User: The target is a NIPSNAP domain-containing protein from Alphaproteobacteria.

Target sequence: MTLSAISRYRGGAIDEVAPLARTLKGIYLKYGVGYRLSRFQTGPNEGEWLVIVTYADATAYEKAQALLAQDLECQQVFIEIAKFAKRISREMVVDLDL

Starting minibinder sequence: SFAKEFASKTPLEQIEMVYQANLAEARRRAKEPGESLEDLLAQVENIYREYLEILEKTGSSDFLTN

A model of the two together, with the target as the first chain:
């Protein structure tokens, strides 16, 4: 069953966010992890960033957490993100096989 | 598992777990051509310092969860 981490972030102009997101997407791809970045266009969260990180299954999630925890380039990206953005929420979801 | 152990830790303990993993990775990478152990260790120490600063300013280690 596919797992996804759904996160909302507040802060950051597109020219600050986009290069870091591109770098992060490339790093995640190295570990077989999906990454999508969107921006809320309407509603109560308008202007916030929506990040969806996708893992093939629970085993892939466990391996990725261990590998990312020692990936210096990934950590440097998150340090830079922390300078202008704040994570509002992070929720794990599982895809139902319907 | 790493993810379960990590999730059960306090923010400071999470930073320490990552720091130890980073030290091990730096030593592994230092064996590769073109890499400097001193430069990699300096990077690891800088990352550790940045994490502690973020934790102090925000009270949060959210930046460590992928």
């Amino acid at each position: 069953m596919t797992l996804s981490a759904i996160s909302r972030y507040r802060g950051g102009a597109i020219d600050e966010v986009a290069p870091l997101a591109r770098t992060l997407k490339g790093i995640y791809l190295k570990y077989g992890v999906g990454y999508r970045l969107s921006r809320f266009q309407t509603g109560p969260n308008e202007g916030e960033w929506l990040v969806i990180v996708t893992y093939a299954d629970a085993t892939a999630y466990e391996k990725a957490q261990a590998l990312l925890a020692q990936d210096l380039e990934c950590q440097q990206v998150f340090i830079e993100i922390a300078k202008f953005a704040k994570r509002i929420s992070r929720e794990m979801v599982v895809d139902l096989d319907l | 598992s790493f993810a379960k152990e990590f999730a059960s830790k306090t923010p400071l303990e999470q930073i320490e777990m990552v720091y130890q993993a980073n030290l091990a990775e730096a030593r592994r990478r230092a064996k590769e051509p073109g890499e400097s152990l001193e430069d990699l260790l300096a990077q690891v120490e800088n990352i550790y310092r940045e994490y502690l600063e973020i934790l102090e300013k925000t009270g949060s280690s959210d930046f460590l969860t992928n």

Reply: The structures and effects discussed here are all model-based predictions, and none has been tested experimentally.

User: Do the binder mutations E25R, Q43I and D62P together reduce its affinity for the target?

Reply: Yes, predicted affinity falls sharply, so the starting design remains the reference. Arg25 adds hydrogen bonds to the target's Gln70, and Ile43 still lies against its Leu72. But Pro62 gives up the salt bridge and backbone hydrogen bond that Asp62 makes with the target's Arg87, and the binder's Ser1 and Phe2 lose contacts too. These losses may outweigh the gains, though no single mutation can be blamed.

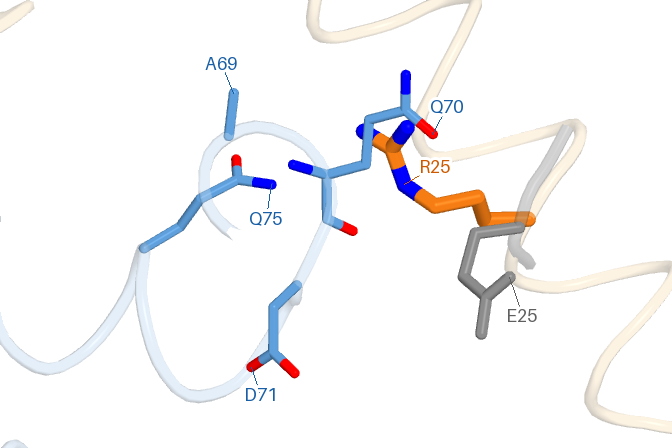
E25R beside the target's Ala69, Gln70, Asp71 and Gln75, with the old side chain gray, the new one orange and target residues blue. The close-ups each come from a single predicted structure, whose polar contacts are dashed; only those that persist from model to model count as bonds in the text.

User: Does V18P render the binder less effective at binding the target?

Reply: Yes, far less effective in the model. Valine and proline both just graze the target's Ala69 and Gln75, and the binder's Asp62 stops packing against the target's Arg87. The likelier cause is the fold: position 18 lies in the binder's second helix, and proline lacks the amide hydrogen that helical bonding needs.

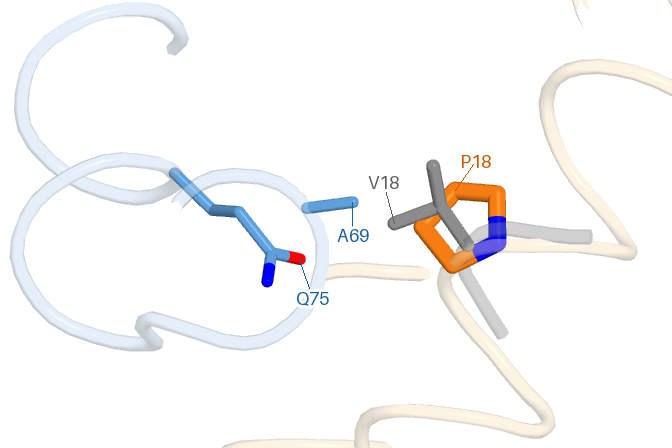
V18P with the target's Ala69 and Gln75.

User: After A3V and I54Q, how well does this binder bind?

Reply: Probably better than before, and this predicted gain makes the mutant the reference. In the first helix, Val3 keeps alanine's contacts with the target's Tyr61, Glu62 and Gln65 and adds packing against Glu62. In the third, Gln54 only brushes the target's Ile79 and Ala82, where isoleucine packs, and the binder's Asp62 loses its salt bridge. Valine's extra bulk may help, but the mutations' effects cannot be separated.

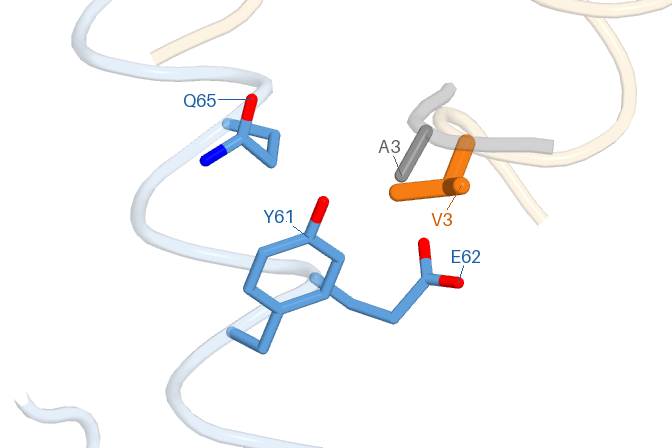
A3V with the target's Tyr61, Glu62 and Gln65.

User: Do S1R, R29L and Q54N reduce the binder's affinity?

Reply: Yes, computed affinity drops steeply. Arg1 loses serine's hydrogen bond to the target's Glu62, Leu29 cannot keep arginine's salt bridge with the target's Glu73, and the shorter Asn54 has no lasting contact. Each removes something, so any of them could contribute.

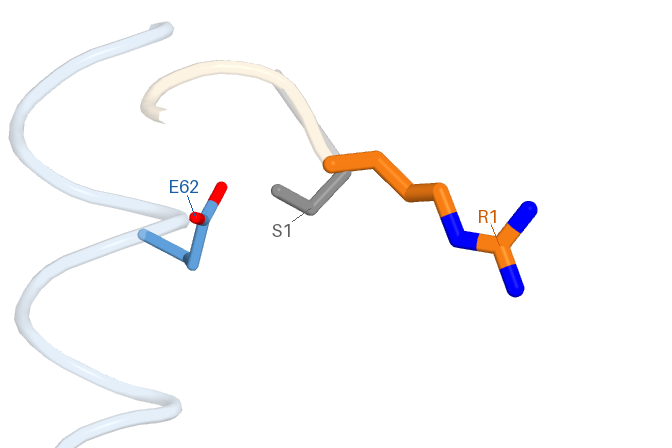
S1R with the target's Glu62.

User: Does Q54V alone make the binder less effective?

Reply: Yes, it is predicted to bind much less effectively. Val54 packs against the target's Ala82, which glutamine only skims, and the binder's Asp62 regains its salt bridge with the target's Arg87. These contacts do not explain the decline. One possibility is that valine, branched close to the backbone, suits this helix less well than glutamine.

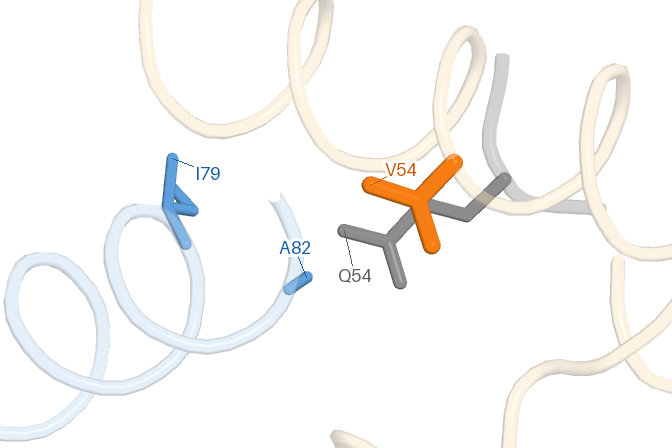
Q54V with the target's Ile79 and Ala82.

User: How well does it bind after N66Q?

Reply: Probably better, according to the prediction, so this becomes the reference. At the binder's C-terminus, Asn66 rests against the target's Leu68, while the longer Gln66 packs on its Phe78. The residue's backbone keeps a hydrogen bond to the target's Arg90 and trades Gln65 for Tyr55 as a partner. The added length may seat the tail better, although the binder's Thr65 stops packing on Arg90.

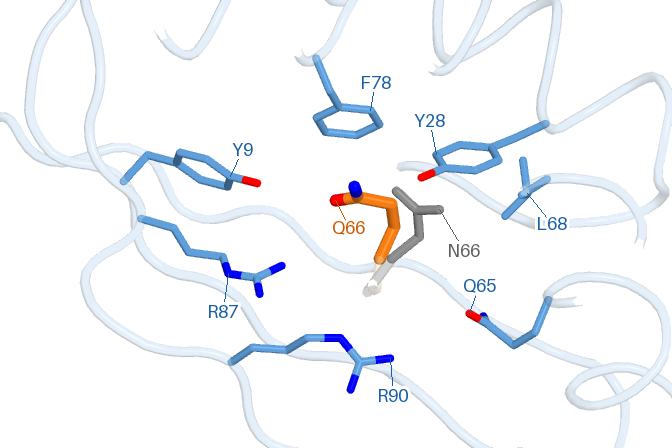
N66Q among the target's Tyr9, Tyr28, Gln65, Leu68, Phe78, Arg87 and Arg90.

User: Do A21K and Q43M lower affinity?

Reply: Yes, modelled affinity decreases greatly. In the reference, the binder's Ala21 packs on the target's Gln70, and its Gln43 on the target's Leu72. Neither replacement holds a stable contact, and the binder's Gln66 loses its backbone hydrogen bonds to the target. That suggests a wider shift in how the binder sits, which either mutation could cause.

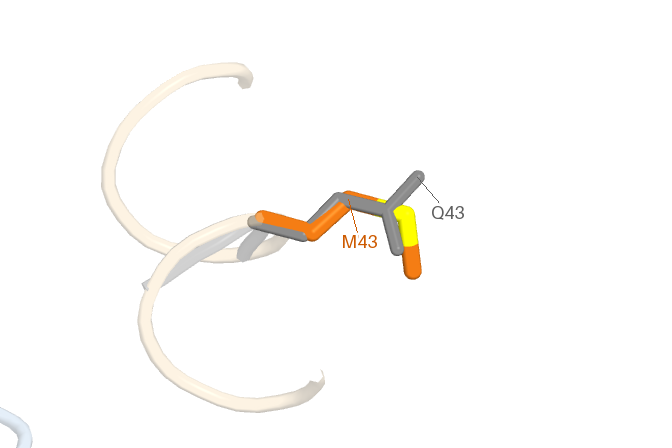
Q43M, with the old binder overlaid on the new pose and no target residue near enough to draw.

User: Do I47L and Q66E leave the binder less effective?

Reply: No, it is predicted to bind about equally well, and the reference stays. Leu47 keeps isoleucine's contact with the target's Gln75 but exchanges Leu72 and Ile79 for Gln76. Glu66 stays on the target's Phe78 and adds packing against Tyr9, Tyr28 and Val51, while losing the bond to Tyr55. The mutations may each be neutral, or they may offset each other.

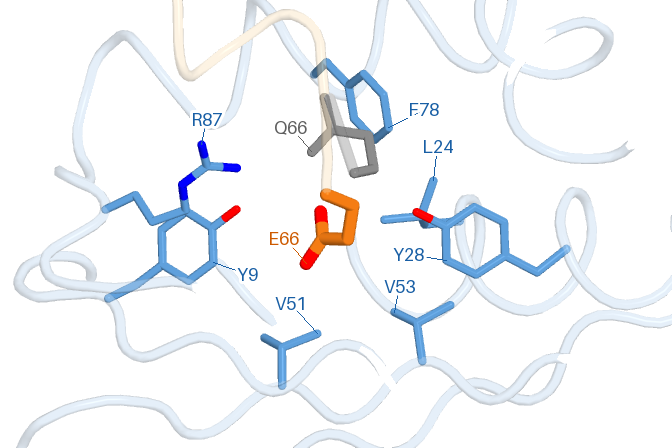
Q66E among the target's Tyr9, Leu24, Tyr28, Val51, Val53, Phe78 and Arg87.

User: After A7F, how well does it bind?

Reply: Probably less well than the reference, the model suggests. The binder's Ala7 has no regular contact with the target, and Phe7 only grazes the target's Tyr61 and Arg90. Some contacts form elsewhere, but hydrogen bonds from the binder's Asn22 and Gln66 to the target's Gln75 and Tyr55 disappear. The large ring may disturb the fit while burying little of itself.

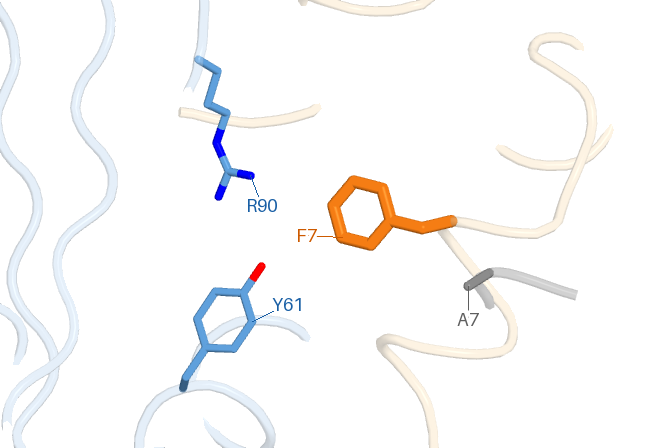
A7F with the target's Tyr61 and Arg90.

User: Do N22P, Q43N and I47E reduce affinity?

Reply: Yes, predicted affinity falls drastically, and the model cannot place the binder reliably. In the reference, all these positions pack on the target's Leu72, with Asn22 also hydrogen-bonding to its Gln75 and Ile47 reaching its Ile79. A proline within a helix and a charge facing hydrophobic residues are both plausible causes, but there are no trustworthy new contacts to inspect.

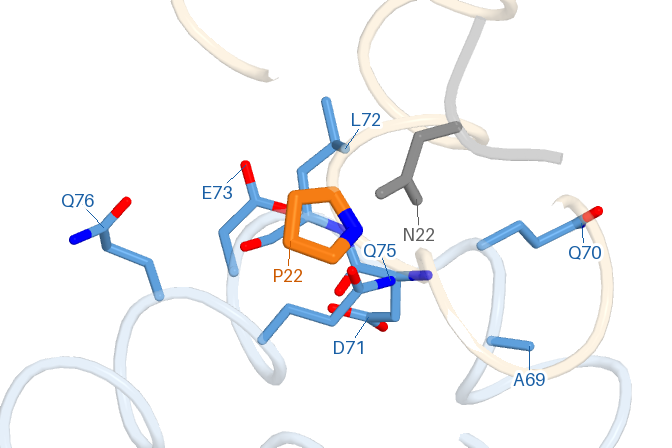
N22P, with the mutant overlaid on the reference pose, beside target residues including Gln70, Leu72 and Gln75.

User: Does E25N make the binder less effective?

Reply: Yes, less effective by prediction. Asn25 packs on the target's Gln70 as glutamate does, and adds a hydrogen bond to its backbone. The binder's Arg28 also bonds to Gln70, while its Gln66 loses the bond to the target's Tyr55. The contacts offer no clear explanation, though asparagine's weak preference for helices may matter.

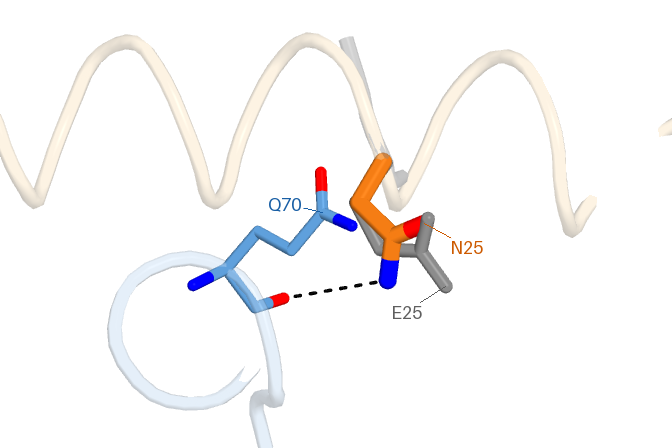
E25N with the target's Gln70.

User: With N46I, D62H and Q66Y, how well does it bind?

Reply: Probably far less well, going by the model. Ile46 loses asparagine's faint contact with the target's Gln76, and His62 keeps the backbone bond to its Arg87. Tyr66 spreads over the target's Leu68, Ala69, Cys74 and Phe78, a wider area than glutamine covers. The contacts do not account for so large a drop, and none of these mutations is isolated.

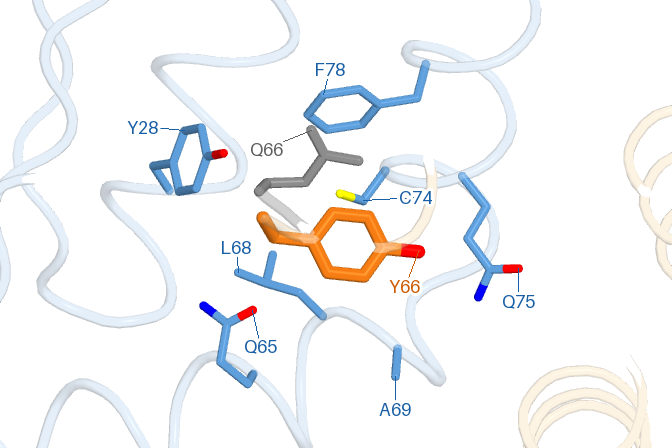
Q66Y among the target's Tyr28, Gln65, Leu68, Ala69, Cys74, Gln75 and Phe78.

User: Does V44F reduce the binder's affinity?

Reply: Yes, computed affinity decreases sharply. Both side chains pack on the target's Leu72, but the ring seems to displace the neighboring second helix. The binder's Asn22 leaves the target's Leu72 and Gln75 for the backbone of Ala69, and its Arg29 loses the salt bridge with the target's Glu73. Position 44 probably has little room to spare.

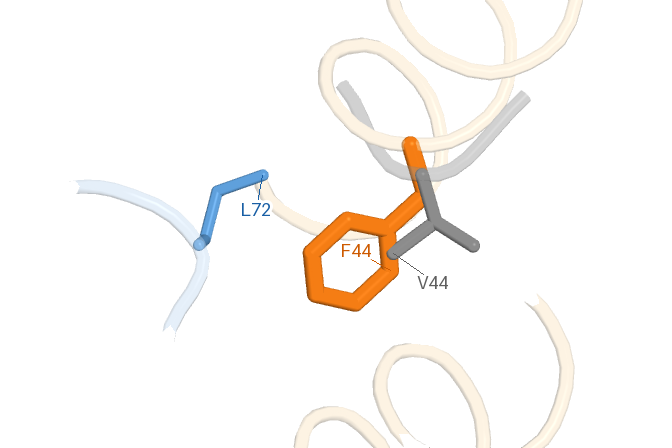
V44F with the target's Leu72.

User: Do N22L, E25A and T65Y render the binder less effective?

Reply: No, it is predicted to bind more effectively, and this mutant becomes the reference. Leu22 trades asparagine's hydrogen bond for broader packing across the target's Gln70, Leu72 and Gln75, and Ala25 still touches Gln70. Tyr65 keeps the backbone bond to the target's Arg87, adds a side-chain bond to it, and packs against both Arg87 and Arg90.

Elsewhere, the binder's Arg28 and Gln43 gain hydrogen bonds to the target's Gln70 and Gln76, while its Val44 and Ile47 leave Leu72. Leucine and alanine favor helices, and aromatic rings pair well with arginine, but the credit belongs to the combination.

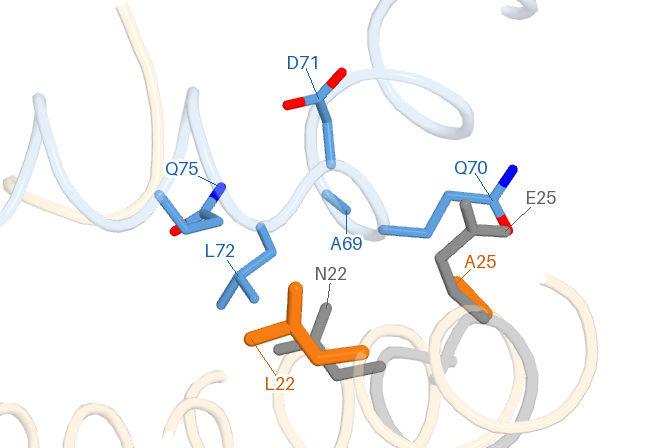
N22L and E25A with the target's Ala69, Gln70, Asp71, Leu72 and Gln75.

User: After A21M, how well does it bind?

Reply: Probably about as well as before in the model, so the reference is unchanged. Met21 retains alanine's contact with the target's Gln70 and extends to its Ala66 and Ala69. There appears to be room for a longer side chain, but the extra packing brings no clear benefit.

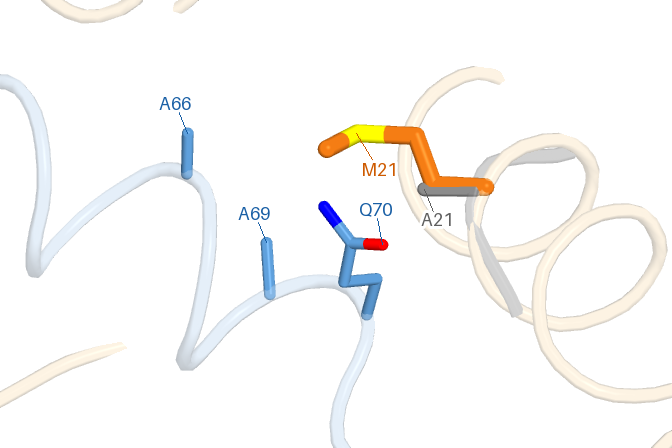
A21M with the target's Ala66, Ala69 and Gln70.

User: Do L22P, R29D and L64E lower affinity?

Reply: Yes, predicted affinity drops heavily, and no dependable binding arrangement emerges. Proline replaces the leucine covering the target's Leu72 and may distort the helix. Asp29 puts a negative charge where arginine pairs with the target's Glu73. Glu64 replaces a tail residue whose backbone bonds to the target's Gln75. Both mutants with Pro22 lose a reliable pose, which makes it a suspect, though it never appears alone.

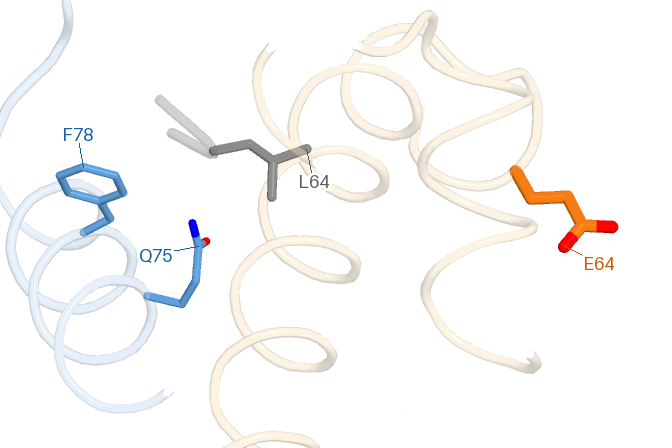
L64E, with the mutant overlaid on the reference pose, beside the target's Gln75 and Phe78.

User: Does F2V make the binder less effective?

Reply: No, its modelled binding is about equally effective, and the reference stands. Phe2 packs on the target's Gln65, Ala66 and Ala69, whereas Val2 has only a backbone hydrogen bond to its Glu62. The ring seems dispensable, or else that bond compensates.

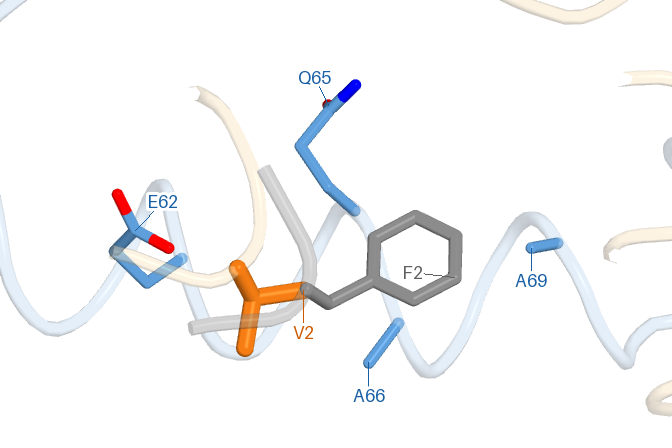
F2V with the target's Glu62, Gln65, Ala66 and Ala69.

User: How well does it bind after I47V?

Reply: Probably about as well, by prediction, so Ile47 stays. Isoleucine packs on the target's Gln75, Gln76 and Ile79, while the shorter valine only brushes Leu72, Gln75 and Gln76. Together with the mutant containing leucine here, this suggests some freedom among aliphatic side chains.

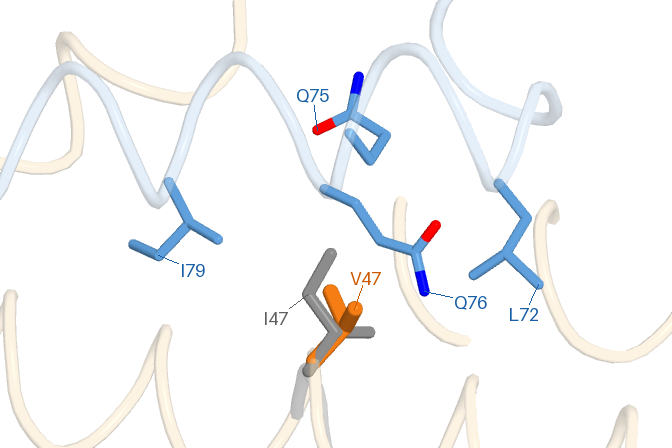
I47V with the target's Leu72, Gln75, Gln76 and Ile79.

User: Does F63E reduce the binder's affinity?

Reply: Yes, predicted affinity decreases. In the binder's tail, Phe63 lies against the target's Ile79 and Ala82, but Glu63 merely grazes its Phe78. Other contacts rearrange, with the binder's Gln66 gaining some and its Val18, Gln43 and Ile47 losing some. A charged side chain is probably a poor cover for this hydrophobic patch.

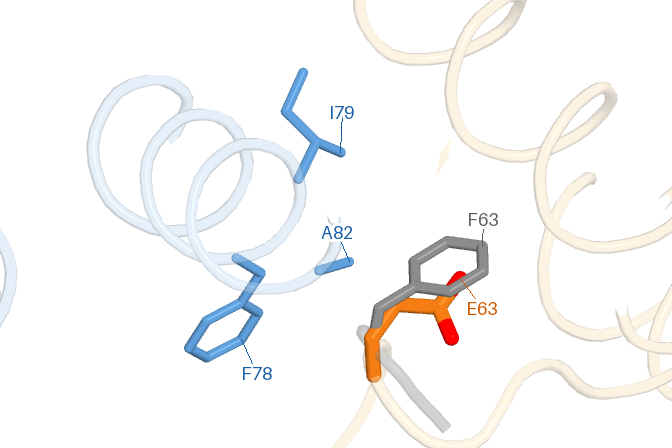
F63E with the target's Phe78, Ile79 and Ala82.

User: Which design is best overall?

Reply: The one carrying A3V, N22L, E25A, I54Q, T65Y and N66Q. It is predicted to bind far better than the starting design, with a confidently modelled interface.

Final sequence: SFVKEFASKTPLEQIEMVYQALLAAARRRAKEPGESLEDLLAQVENIYREYLEQLEKTGSSDFLYQ

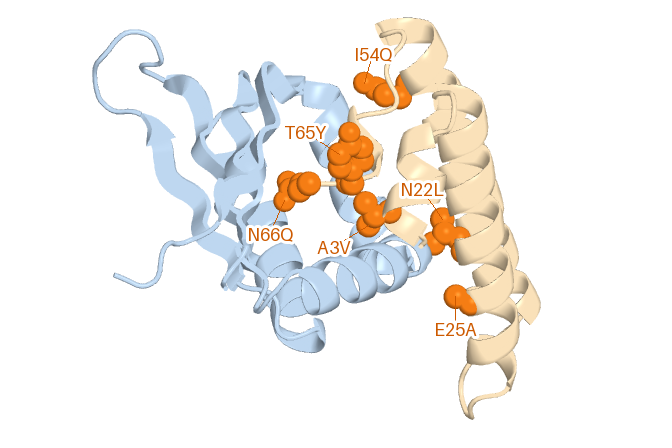
The whole final complex, with the target pale blue, the binder pale orange and side chains that differ from the start as orange spheres.

User: What does this target want from a binder?

Reply: The predictions favor covering the target's helical surface around Gln70, Leu72, Gln75, Ile79 and Ala82. The best design does so with leucine at binder position 22, alanine at 25, an aliphatic residue at 47, tyrosine at 51 and phenylalanine at 63. Glutamine is preferred to valine at 54. Around this packing, the binder's Arg28 and Gln43 hydrogen-bond to the target's Gln70 and Gln76, and its Arg29 pairs with the target's Glu73.

At the binder's ends, Val3 fits against the target's Tyr61, Glu62 and Gln65, and Tyr65 lies against its Arg87 and Arg90, though both arrive alongside other mutations. Glutamine at 66, reaching the target's Phe78, is favored over asparagine on its own. Binder positions 2, 21 and 47 tolerate some change in size.

The predictions argue against proline in the binder's second helix, phenylalanine at 7 or 44, asparagine at 25 and glutamate at 63. Mutants that replace Arg29 also fare poorly, though always with other changes. Extra contacts often bring no predicted gain, and seem most useful when they leave the binder's helices and existing fit intact.